The starting design is a nanobody that sits with its CDR2 loop against a helix and a neighbouring strand of the target, a DUF1893 domain-containing protein from a Thermoprotei archaeon. Every structure and binding outcome here is computed, and none has been measured.

Target: MLKEDLKLAKRILNERKLSLVIVKNGTVLYESSASGIVDLVKAVISLKHKMWESSVADKVVGKAAALLLAYSKVKGVFAEVLSESGLRVLAENNIEFEFKKLVPVILDREKRTVCPFERLTLRVQSPEEAYRILRSLV

Starting nanobody: QVQLVESGGGLVQAEGSLRLSCLVSGDVSNLNNMGWYRQAPGKQREFVARIYTQGVTEYADSVRGRFTISKDNSKKTLYLQMGSLQPEDTAVYYCRLKPRGDYWGQGTQVTVSS

A model of the two together, with the target as the first chain:
Amino acid sequence: MLKEDLKLAKRILNERKLSLVIVKNGTVLYESSASGIVDLVKAVISLKHKMWESSVADKVVGKAAALLLAYSKVKGVFAEVLSESGLRVLAENNIEFEFKKLVPVILDREKRTVCPFERLTLRVQSPEEAYRILRSLV
Amino acid sequence: QVQLVESGGGLVQAEGSLRLSCLVSGDVSNLNNMGWYRQAPGKQREFVARIYTQGVTEYADSVRGRFTISKDNSKKTLYLQMGSLQPEDTAVYYCRLKPRGDYWGQGTQVTVSS
């Protein structure tokens, strides 16, 4: 059975055409319609420990996003698009997850090349190191 | 409290088949992110197969095409169907459940004679 917070996050993401929704104990902690990972980074910096045990609906989850979500100790994730490396990160970090579509890699929309943030975290395995790298970009 | 109990191991001749079962007891809502690992004498424990949510599976190269992981949520049971068994598959096989913890069974011995 889906958890109530994750169901709420998924519903809001779809109904409001957002890219990121964070819910905890029935309360929306954060929402954004901006594309890319920068808003997830901002949410992590702003919310800090409030992200612990939260449920997150996100339009695109690659390895970089998954590492940030693991860093933030979220309880559950829904991804409209999930990469194979993102899946492995979520699973290795004991995060329950669902997805609409699984893809081999997250690509740049127009260039059919690997997303720059995915390249930056290609060899990163630690959520803490990923946060440090990604935080420097905002 | 979550417990994992493996069964179905035994002695089998090369090219034979076995089906391992892992019964999950306790308060577990789903069998996502479960897997099989094995440890041969004198070797480190190694990954065999894993099953994720929504039917996604992953296999070690050494067993791909010969082993099939599956689950039955209603019976709270994870399975490993092992075919074309070879002596190098001889090991203790362990079941693992990772969501909301890291749980291991006590293992079941599989011995493949030549």
């Amino acid at each position: 059975m889906l958890k109530e917070d994750l169901k709420l996050a998924k519903r809001i993401l779809n109904e409001r055409k957002l890219s990121l929704v964070i819910v905890k104990n029935g309360t929306v902690l954060y929402e954004s319609s901006a594309s890319g990972i920068v808003d997830l980074v901002k949410a992590v910096i702003s919310l800090k420990h409030k992200m612990w045990e939260s449920s997150v609906a996100d339009k695109v989850v690659g390895k970089a996003a998954a590492l940030l979500l693991a860093y933030s100790k979220v309880k559950g994730v829904f991804a409209e698009v999930l990469s194979e490396s993102g899946l492995r990160v979520l699973a290795e970090n004991n995060i329950e997850f669902e997805f609409k579509k699984l893809v081999p890699v997250i690509l740049d929309r127009e260039k059919r090349t690997v997303c720059p943030f995915e390249r930056l975290t290609l060899r990163v395995q630690s959520p803490e190191e990923a946060y440090r790298i990604l935080r420097s970009l905002v | 409290q979550v417990q994992l109990v493996e069964s179905g191991g035994g002695l089998v001749q090369a090219e034979g088949s076995l089906r391992l079962s892992c019964l999950v007891s306790g308060d577990v809502s789903n069998l996502n992110n479960m897997g099989w690992y094995r440890q041969a004498p004198g070797k480190q424990r190694e990954f065999v197969a894993r099953i994720y949510t929504q039917g996604v599976t992953e296999y070690a190269d050494s067993v791909r095409g010969r082993f099939t992981i599956s689950k039955d949520n209603s019976k709270k049971t994870l399975y490993l169907q092992m075919g074309s068994l070879q002596p190098e598959d001889t090991a203790v096989y362990y079941c693992r459940l990772k969501p909301r913890g890291d749980y291991w069974g006590q293992g079941t011995q599989v011995t493949v004679s030549s």

Numbering runs sequentially along each chain, without an antibody scheme. In CDR2, Tyr52, Thr53, Gln54 and Val56 cover a largely hydrophobic target patch made of Leu87, Ala91, Phe97, Phe99 and Leu102. Gln54 also hydrogen-bonds to the backbone of target Phe99, and Glu58 forms a salt bridge with target Arg88. From CDR1, Asn33 hydrogen-bonds to the backbone of target Ala91. Each step changes the parent sequence, meaning the best design so far, and is compared with it.

What happens with N30L, R50M and Y52K together? Asn30 and Arg50 only graze target Glu96 and Glu92, respectively, while Tyr52 rests on target Leu87, Ala91 and Phe97.

Prediction: Binding is weaker, and the nanobody cannot be placed reliably. A charged lysine probably replaces the aromatic ring poorly on this nonpolar surface, though the other changes may contribute.

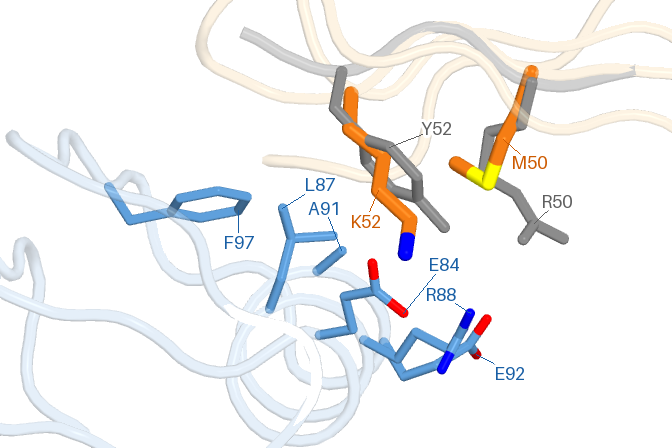
Y52K and R50M near target Leu87, Ala91, Glu92 and Phe97, with old side chains gray, new ones orange and target residues blue. Dashes in these pictures mark polar contacts in a single prediction; the text goes by what most predictions agree on, which may be fewer bonds.

How do T53R and R100G fare? Thr53 lies against target Phe97, and Arg100 in CDR3 brushes target Glu96.

Prediction: The pair gives weaker binding and an uncertain pose. A long, charged arginine may fit badly beside Phe97, but the two effects cannot be separated.

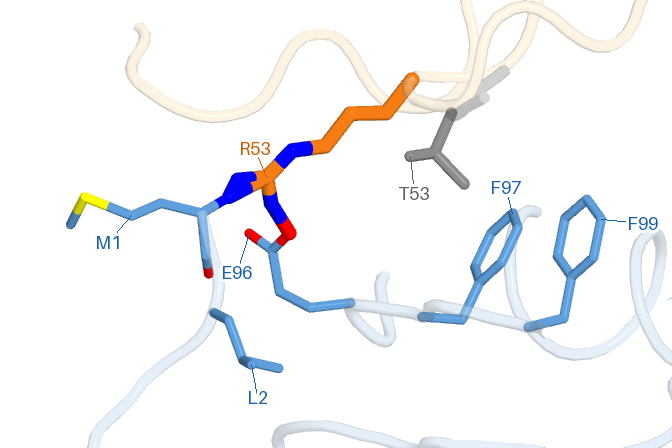
T53R with target Glu96, Phe97 and Phe99.

What about T53P with P99F? Thr53 contacts target Phe97, whereas the binder's Pro99 has no lasting contact with the target.

Prediction: Binding is stronger, and this becomes the parent sequence. Pro53 keeps the contact with Phe97, and the binder's new Phe99 finds no steady partner. These contacts do not explain the gain; moving prolines may alter the shape of either loop.

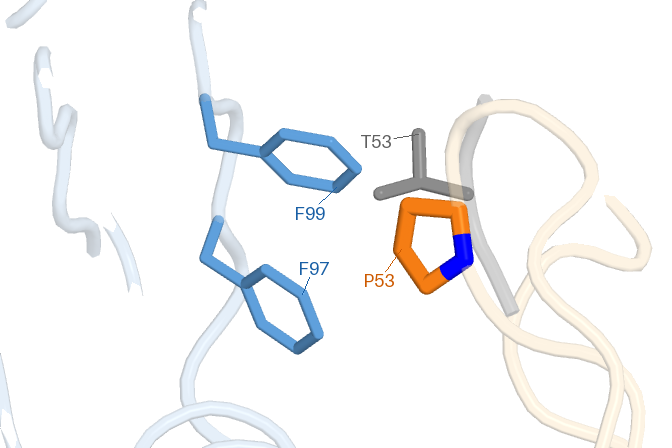
T53P beside target Phe97 and Phe99.

What follows from E58Q and R100M? Glu58 makes the salt bridge to target Arg88, and Arg100 lightly touches target Glu96.

Prediction: Much weaker binding follows, with no dependable pose. Glutamine has nearly glutamate's shape but lacks its charge, so loss of the salt bridge is a likely cause, although R100M is not tested alone.

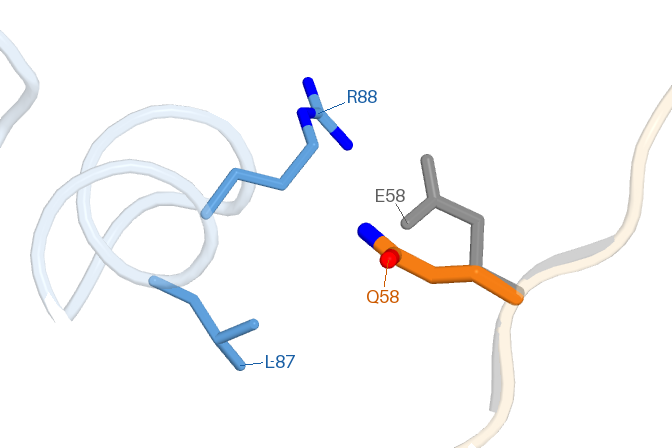
E58Q with target Leu87 and Arg88.

Suppose two CDR3 arginines become hydrophobic, through R96M and R100V? Arg96 skims target Glu92, and Arg100 skims target Glu96.

Prediction: The variant binds more weakly, and its placement is unclear. Removing two positive charges near acidic target residues may cost some attraction, though contacts this faint offer little firm explanation.

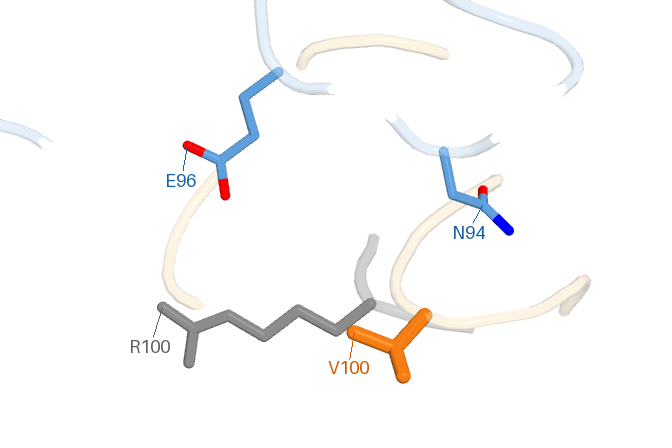
R100V near target Asn94 and Glu96.

What does P53Y do on its own? Pro53 sits against target Phe97.

Prediction: Binding becomes far weaker, and no pose is convincing. An aromatic neighbour does not guarantee room for another ring, and tyrosine may be too broad and rigid for this spot.

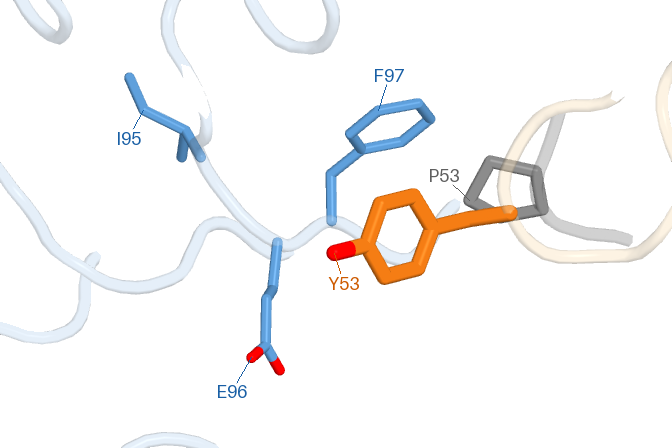
P53Y beside target Ile95, Glu96 and Phe97.

How does G101R compare? Gly101 in CDR3 makes only glancing contact with target Asn94.

Prediction: Binding is about the same, and the parent sequence stays. Arg101 has no steady partner. Elsewhere, Asn30 gains a hydrogen bond to target Glu96 and the Arg100 backbone gains one to target Asn94, while Lys98 loses its bond to the backbone of target Glu92. These shifts may offset each other.

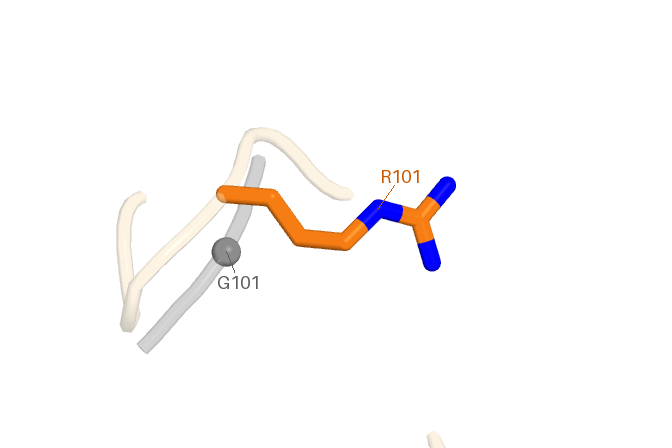
G101R, with no target residue near enough to be drawn.

Where do R50K, R100D and G101E lead? Arg50 has no persistent target contact in this parent sequence, while Arg100 and Gly101 brush target Glu96 and Asn94, respectively.

Prediction: They lead to much weaker binding, without a trustworthy pose. The two new acidic side chains may be repelled by a target region that already carries Glu92 and Glu96.

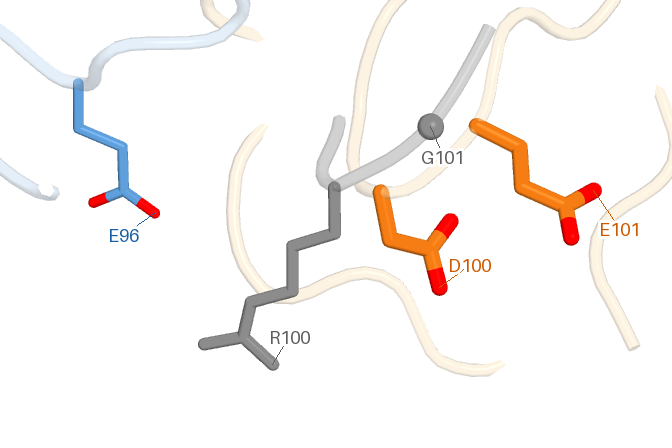
R100D and G101E near target Glu96.

What if P53G removes a side chain altogether? Pro53 leans on target Phe97.

Prediction: Binding is weaker, and the pose is unresolved. Glycine offers no side chain to lay against the strand and makes the loop more flexible, either of which could account for the loss.

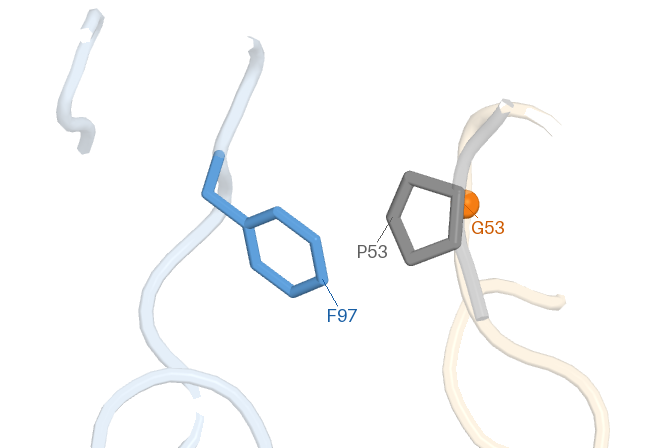
P53G next to target Phe97.

What difference does V56I make? Val56 nestles among target Leu87, Phe99 and Leu102.

Prediction: Binding is far weaker, with no reliable placement. Isoleucine is just as suited to nonpolar surroundings and only one carbon larger, which suggests a tight limit on space.

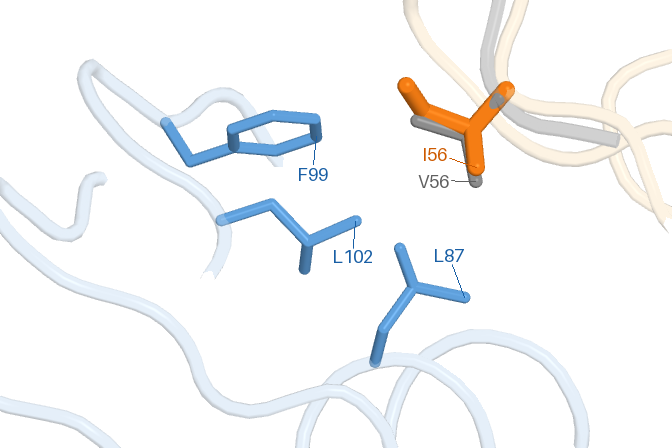
V56I among target Leu87, Phe99 and Leu102.

How does the combination P53E, V56F and G101Y behave? Pro53 meets target Phe97, Val56 meets target Leu87, Phe99 and Leu102, and Gly101 grazes target Asn94.

Prediction: It binds much more weakly and has no settled pose. Phenylalanine plausibly crowds a site that already disfavors isoleucine. Glu53 also brings negative charge near target Glu96 and Glu98, so the cause may be shared.

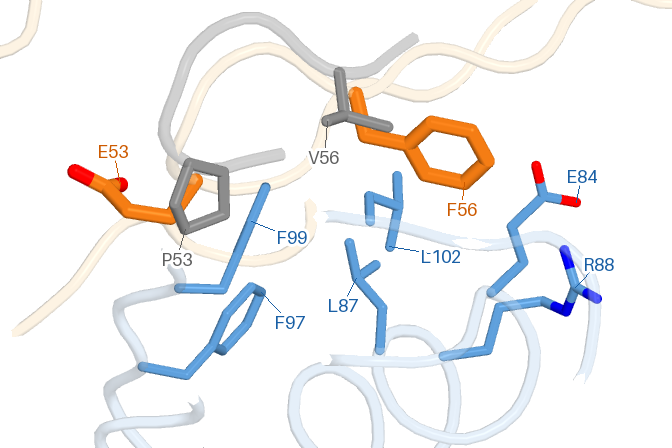
V56F and P53E with target Leu87, Phe97, Phe99 and Leu102.

What comes of N33L with R96Y? Asn33 hydrogen-bonds to the backbone of target Ala91, and Arg96 just reaches target Glu92.

Prediction: The result is far weaker binding and a doubtful pose. Leucine resembles asparagine in size, but its side chain cannot hydrogen-bond. That may matter, as may replacing Arg96.

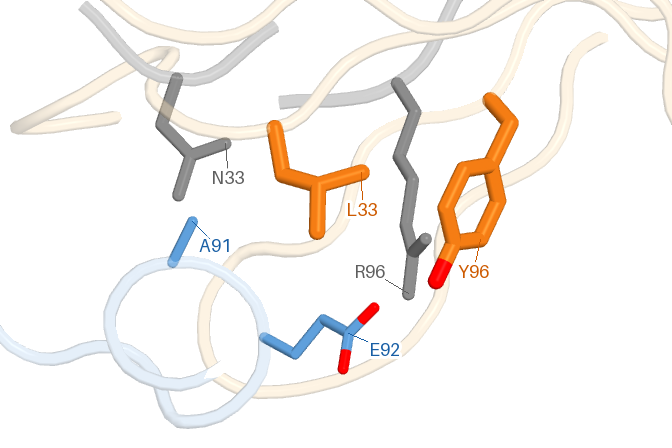
N33L and R96Y near target Ala91 and Glu92.

What is the effect of Y52F and Q54P? Tyr52 now covers target Leu87 and Ala91, while Gln54 lies along target Phe99 and hydrogen-bonds to its backbone.

Prediction: Binding is much weaker, and the complex cannot be modelled with confidence. Proline lacks glutamine's amide and constrains the loop, making it the likelier cause, but the missing tyrosine hydroxyl could also count.

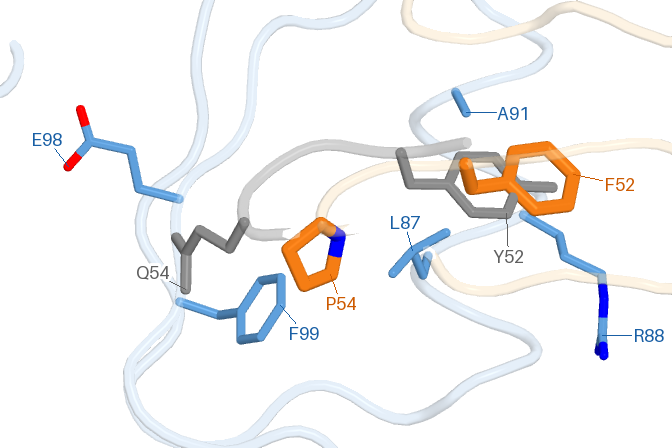
Y52F and Q54P with target Leu87, Ala91 and Phe99.

What does G101Y do by itself? Gly101 is only faintly in contact with target Asn94.

Prediction: Binding is essentially unchanged, so the parent sequence is kept. Tyr101 makes no lasting contact, and Lys98 again loses its bond to the backbone of target Glu92. Position 101 appears to lie at the margin, with room for large side chains.

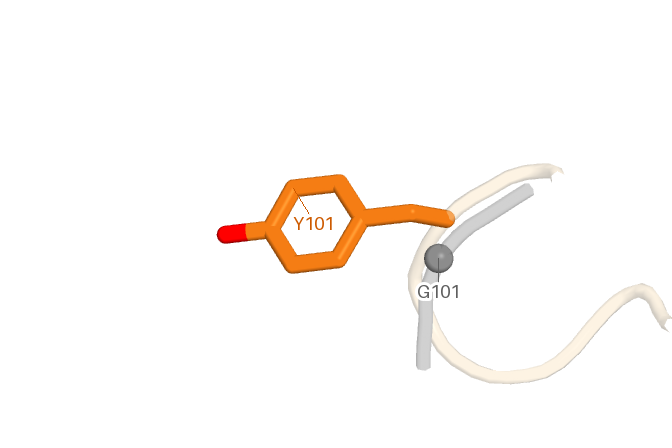
G101Y, with no target residue within drawing distance.

How do Y52S, Q54W and E58D act together? Tyr52 contacts target Leu87 and Ala91, Gln54 touches target Phe99 and bonds to its backbone, and Glu58 pairs with target Arg88.

Prediction: Far weaker binding results, with no clear pose. Serine covers little surface, tryptophan puts bulk where an amide was, and aspartate keeps the charge but shortens its reach. Any of these could be responsible.

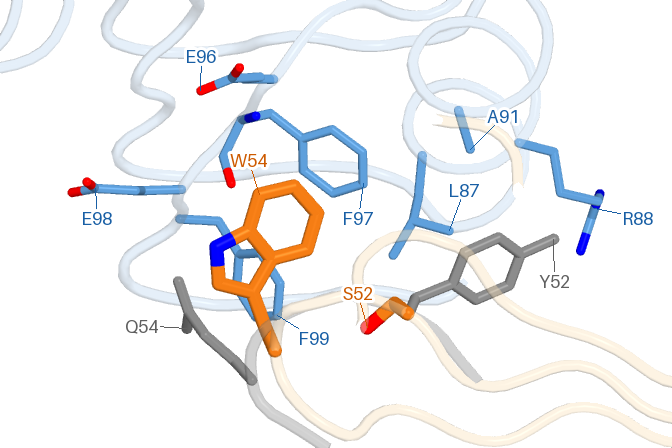
Q54W and Y52S with target Leu87, Ala91, Phe97 and Phe99.

And N33V combined with P53Y? Asn33 bonds to the backbone of target Ala91, and Pro53 rests on target Phe97.

Prediction: This variant binds far more weakly, and its position is uncertain. Valine cannot make the side-chain hydrogen bond, but P53Y alone already causes a large loss, so little can be inferred about position 33.

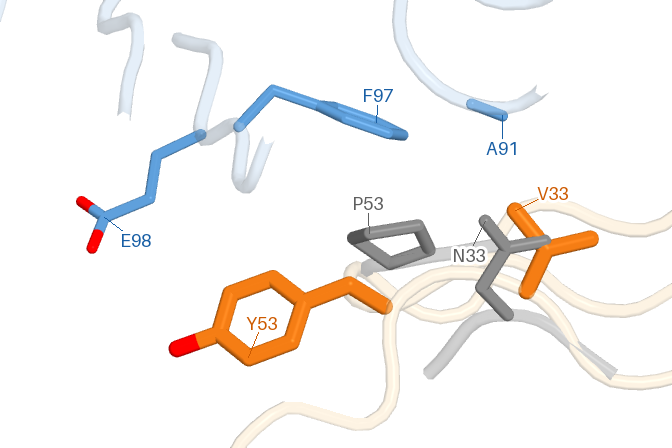
N33V and P53Y beside target Ala91, Phe97 and Glu98.

What happens to CDR3 with K98G, R100G and G101R? Lys98 lies against target Glu92 and hydrogen-bonds to its backbone and to target Asn94. Arg100 and Gly101 graze target Glu96 and Asn94, respectively.

Prediction: Binding is stronger, and all three changes enter the parent sequence. Each new residue only brushes target Asn94, but the binder's Arg96 and Asp102 gain hydrogen bonds to it, and Asn30 gains one to target Glu96. The glycines may let the loop settle around Asn94. G101R alone makes little difference, and neither glycine is tested singly, so the gain belongs to the set.

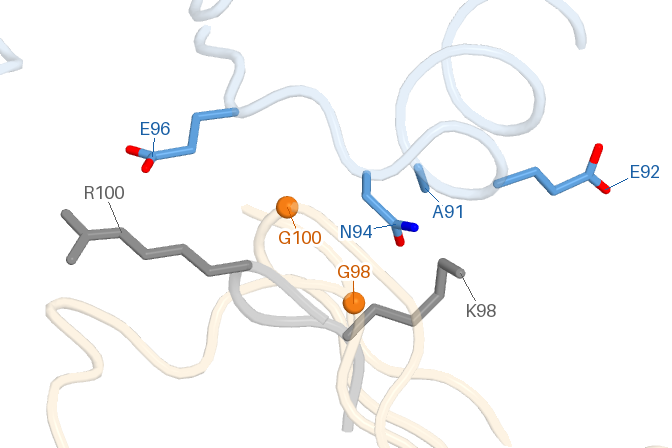
K98G and R100G near target Glu92, Asn94 and Glu96.

What does P53Q do in this parent sequence? Pro53 is in contact with target Phe97.

Prediction: The change gives stronger binding and is kept. Gln53 lies along target Glu98 and Phe99 and hydrogen-bonds to the Phe99 backbone. The binder's Asn32 and Asn33 now rest against target Phe97, with Asn32 also bonding to its backbone, while Asn30 loses its bond to target Glu96. A slender, neutral amide seems to suit the strand edge, where glycine offers nothing and bulkier or charged side chains may fit poorly.

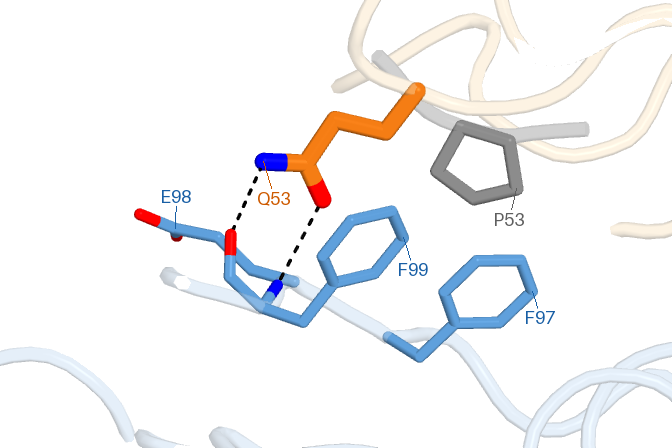
P53Q along target Phe97, Glu98 and Phe99.

This is the best design overall, differing from the start by T53Q, K98G, P99F, R100G and G101R. Its predicted binding is far stronger than the starting design's, and its interface is modelled with confidence.

Final nanobody: QVQLVESGGGLVQAEGSLRLSCLVSGDVSNLNNMGWYRQAPGKQREFVARIYQQGVTEYADSVRGRFTISKDNSKKTLYLQMGSLQPEDTAVYYCRLGFGRDYWGQGTQVTVSS

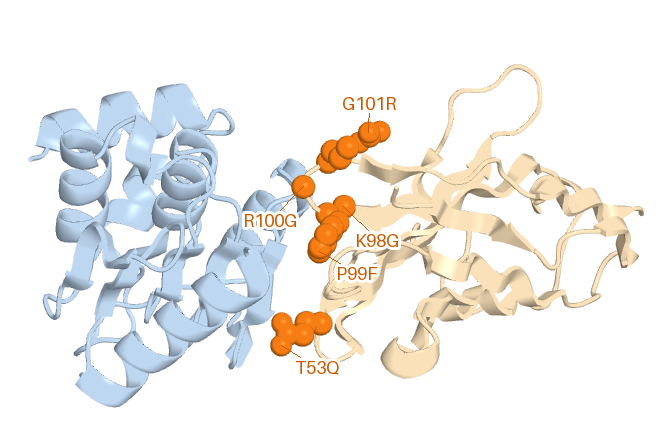
The whole final complex, with the target pale blue, the binder pale orange and side chains that differ from the start as orange spheres.

What, then, does this target want from a binder? The predictions favor neutral amides that hydrogen-bond to its exposed backbone: Asn32 to target Phe97, Asn33 to target Ala91, Gln53 to target Phe99, and Gln54 to target Phe99 and Lys100. They also favor closely fitted hydrophobic cover, with Tyr52 over target Leu87 and Ala91 and a small Val56 against target Leu102, alongside Glu58 to pair with target Arg88. In CDR3, they favor glycines at 98 and 100, with Arg96 and the Gly100 backbone bonding to target Asn94 and the binder's Phe99 resting on target Glu96. Position 101 tolerates quite different side chains.

The clearest things to avoid, each predicted to weaken binding on its own, are tyrosine or glycine at 53 and even slightly more bulk at 56. Combined changes also argue, less firmly, against acidic residues at 100 and 101 and against giving up the amides at 33 and 54, the tyrosine at 52 or the glutamate at 58.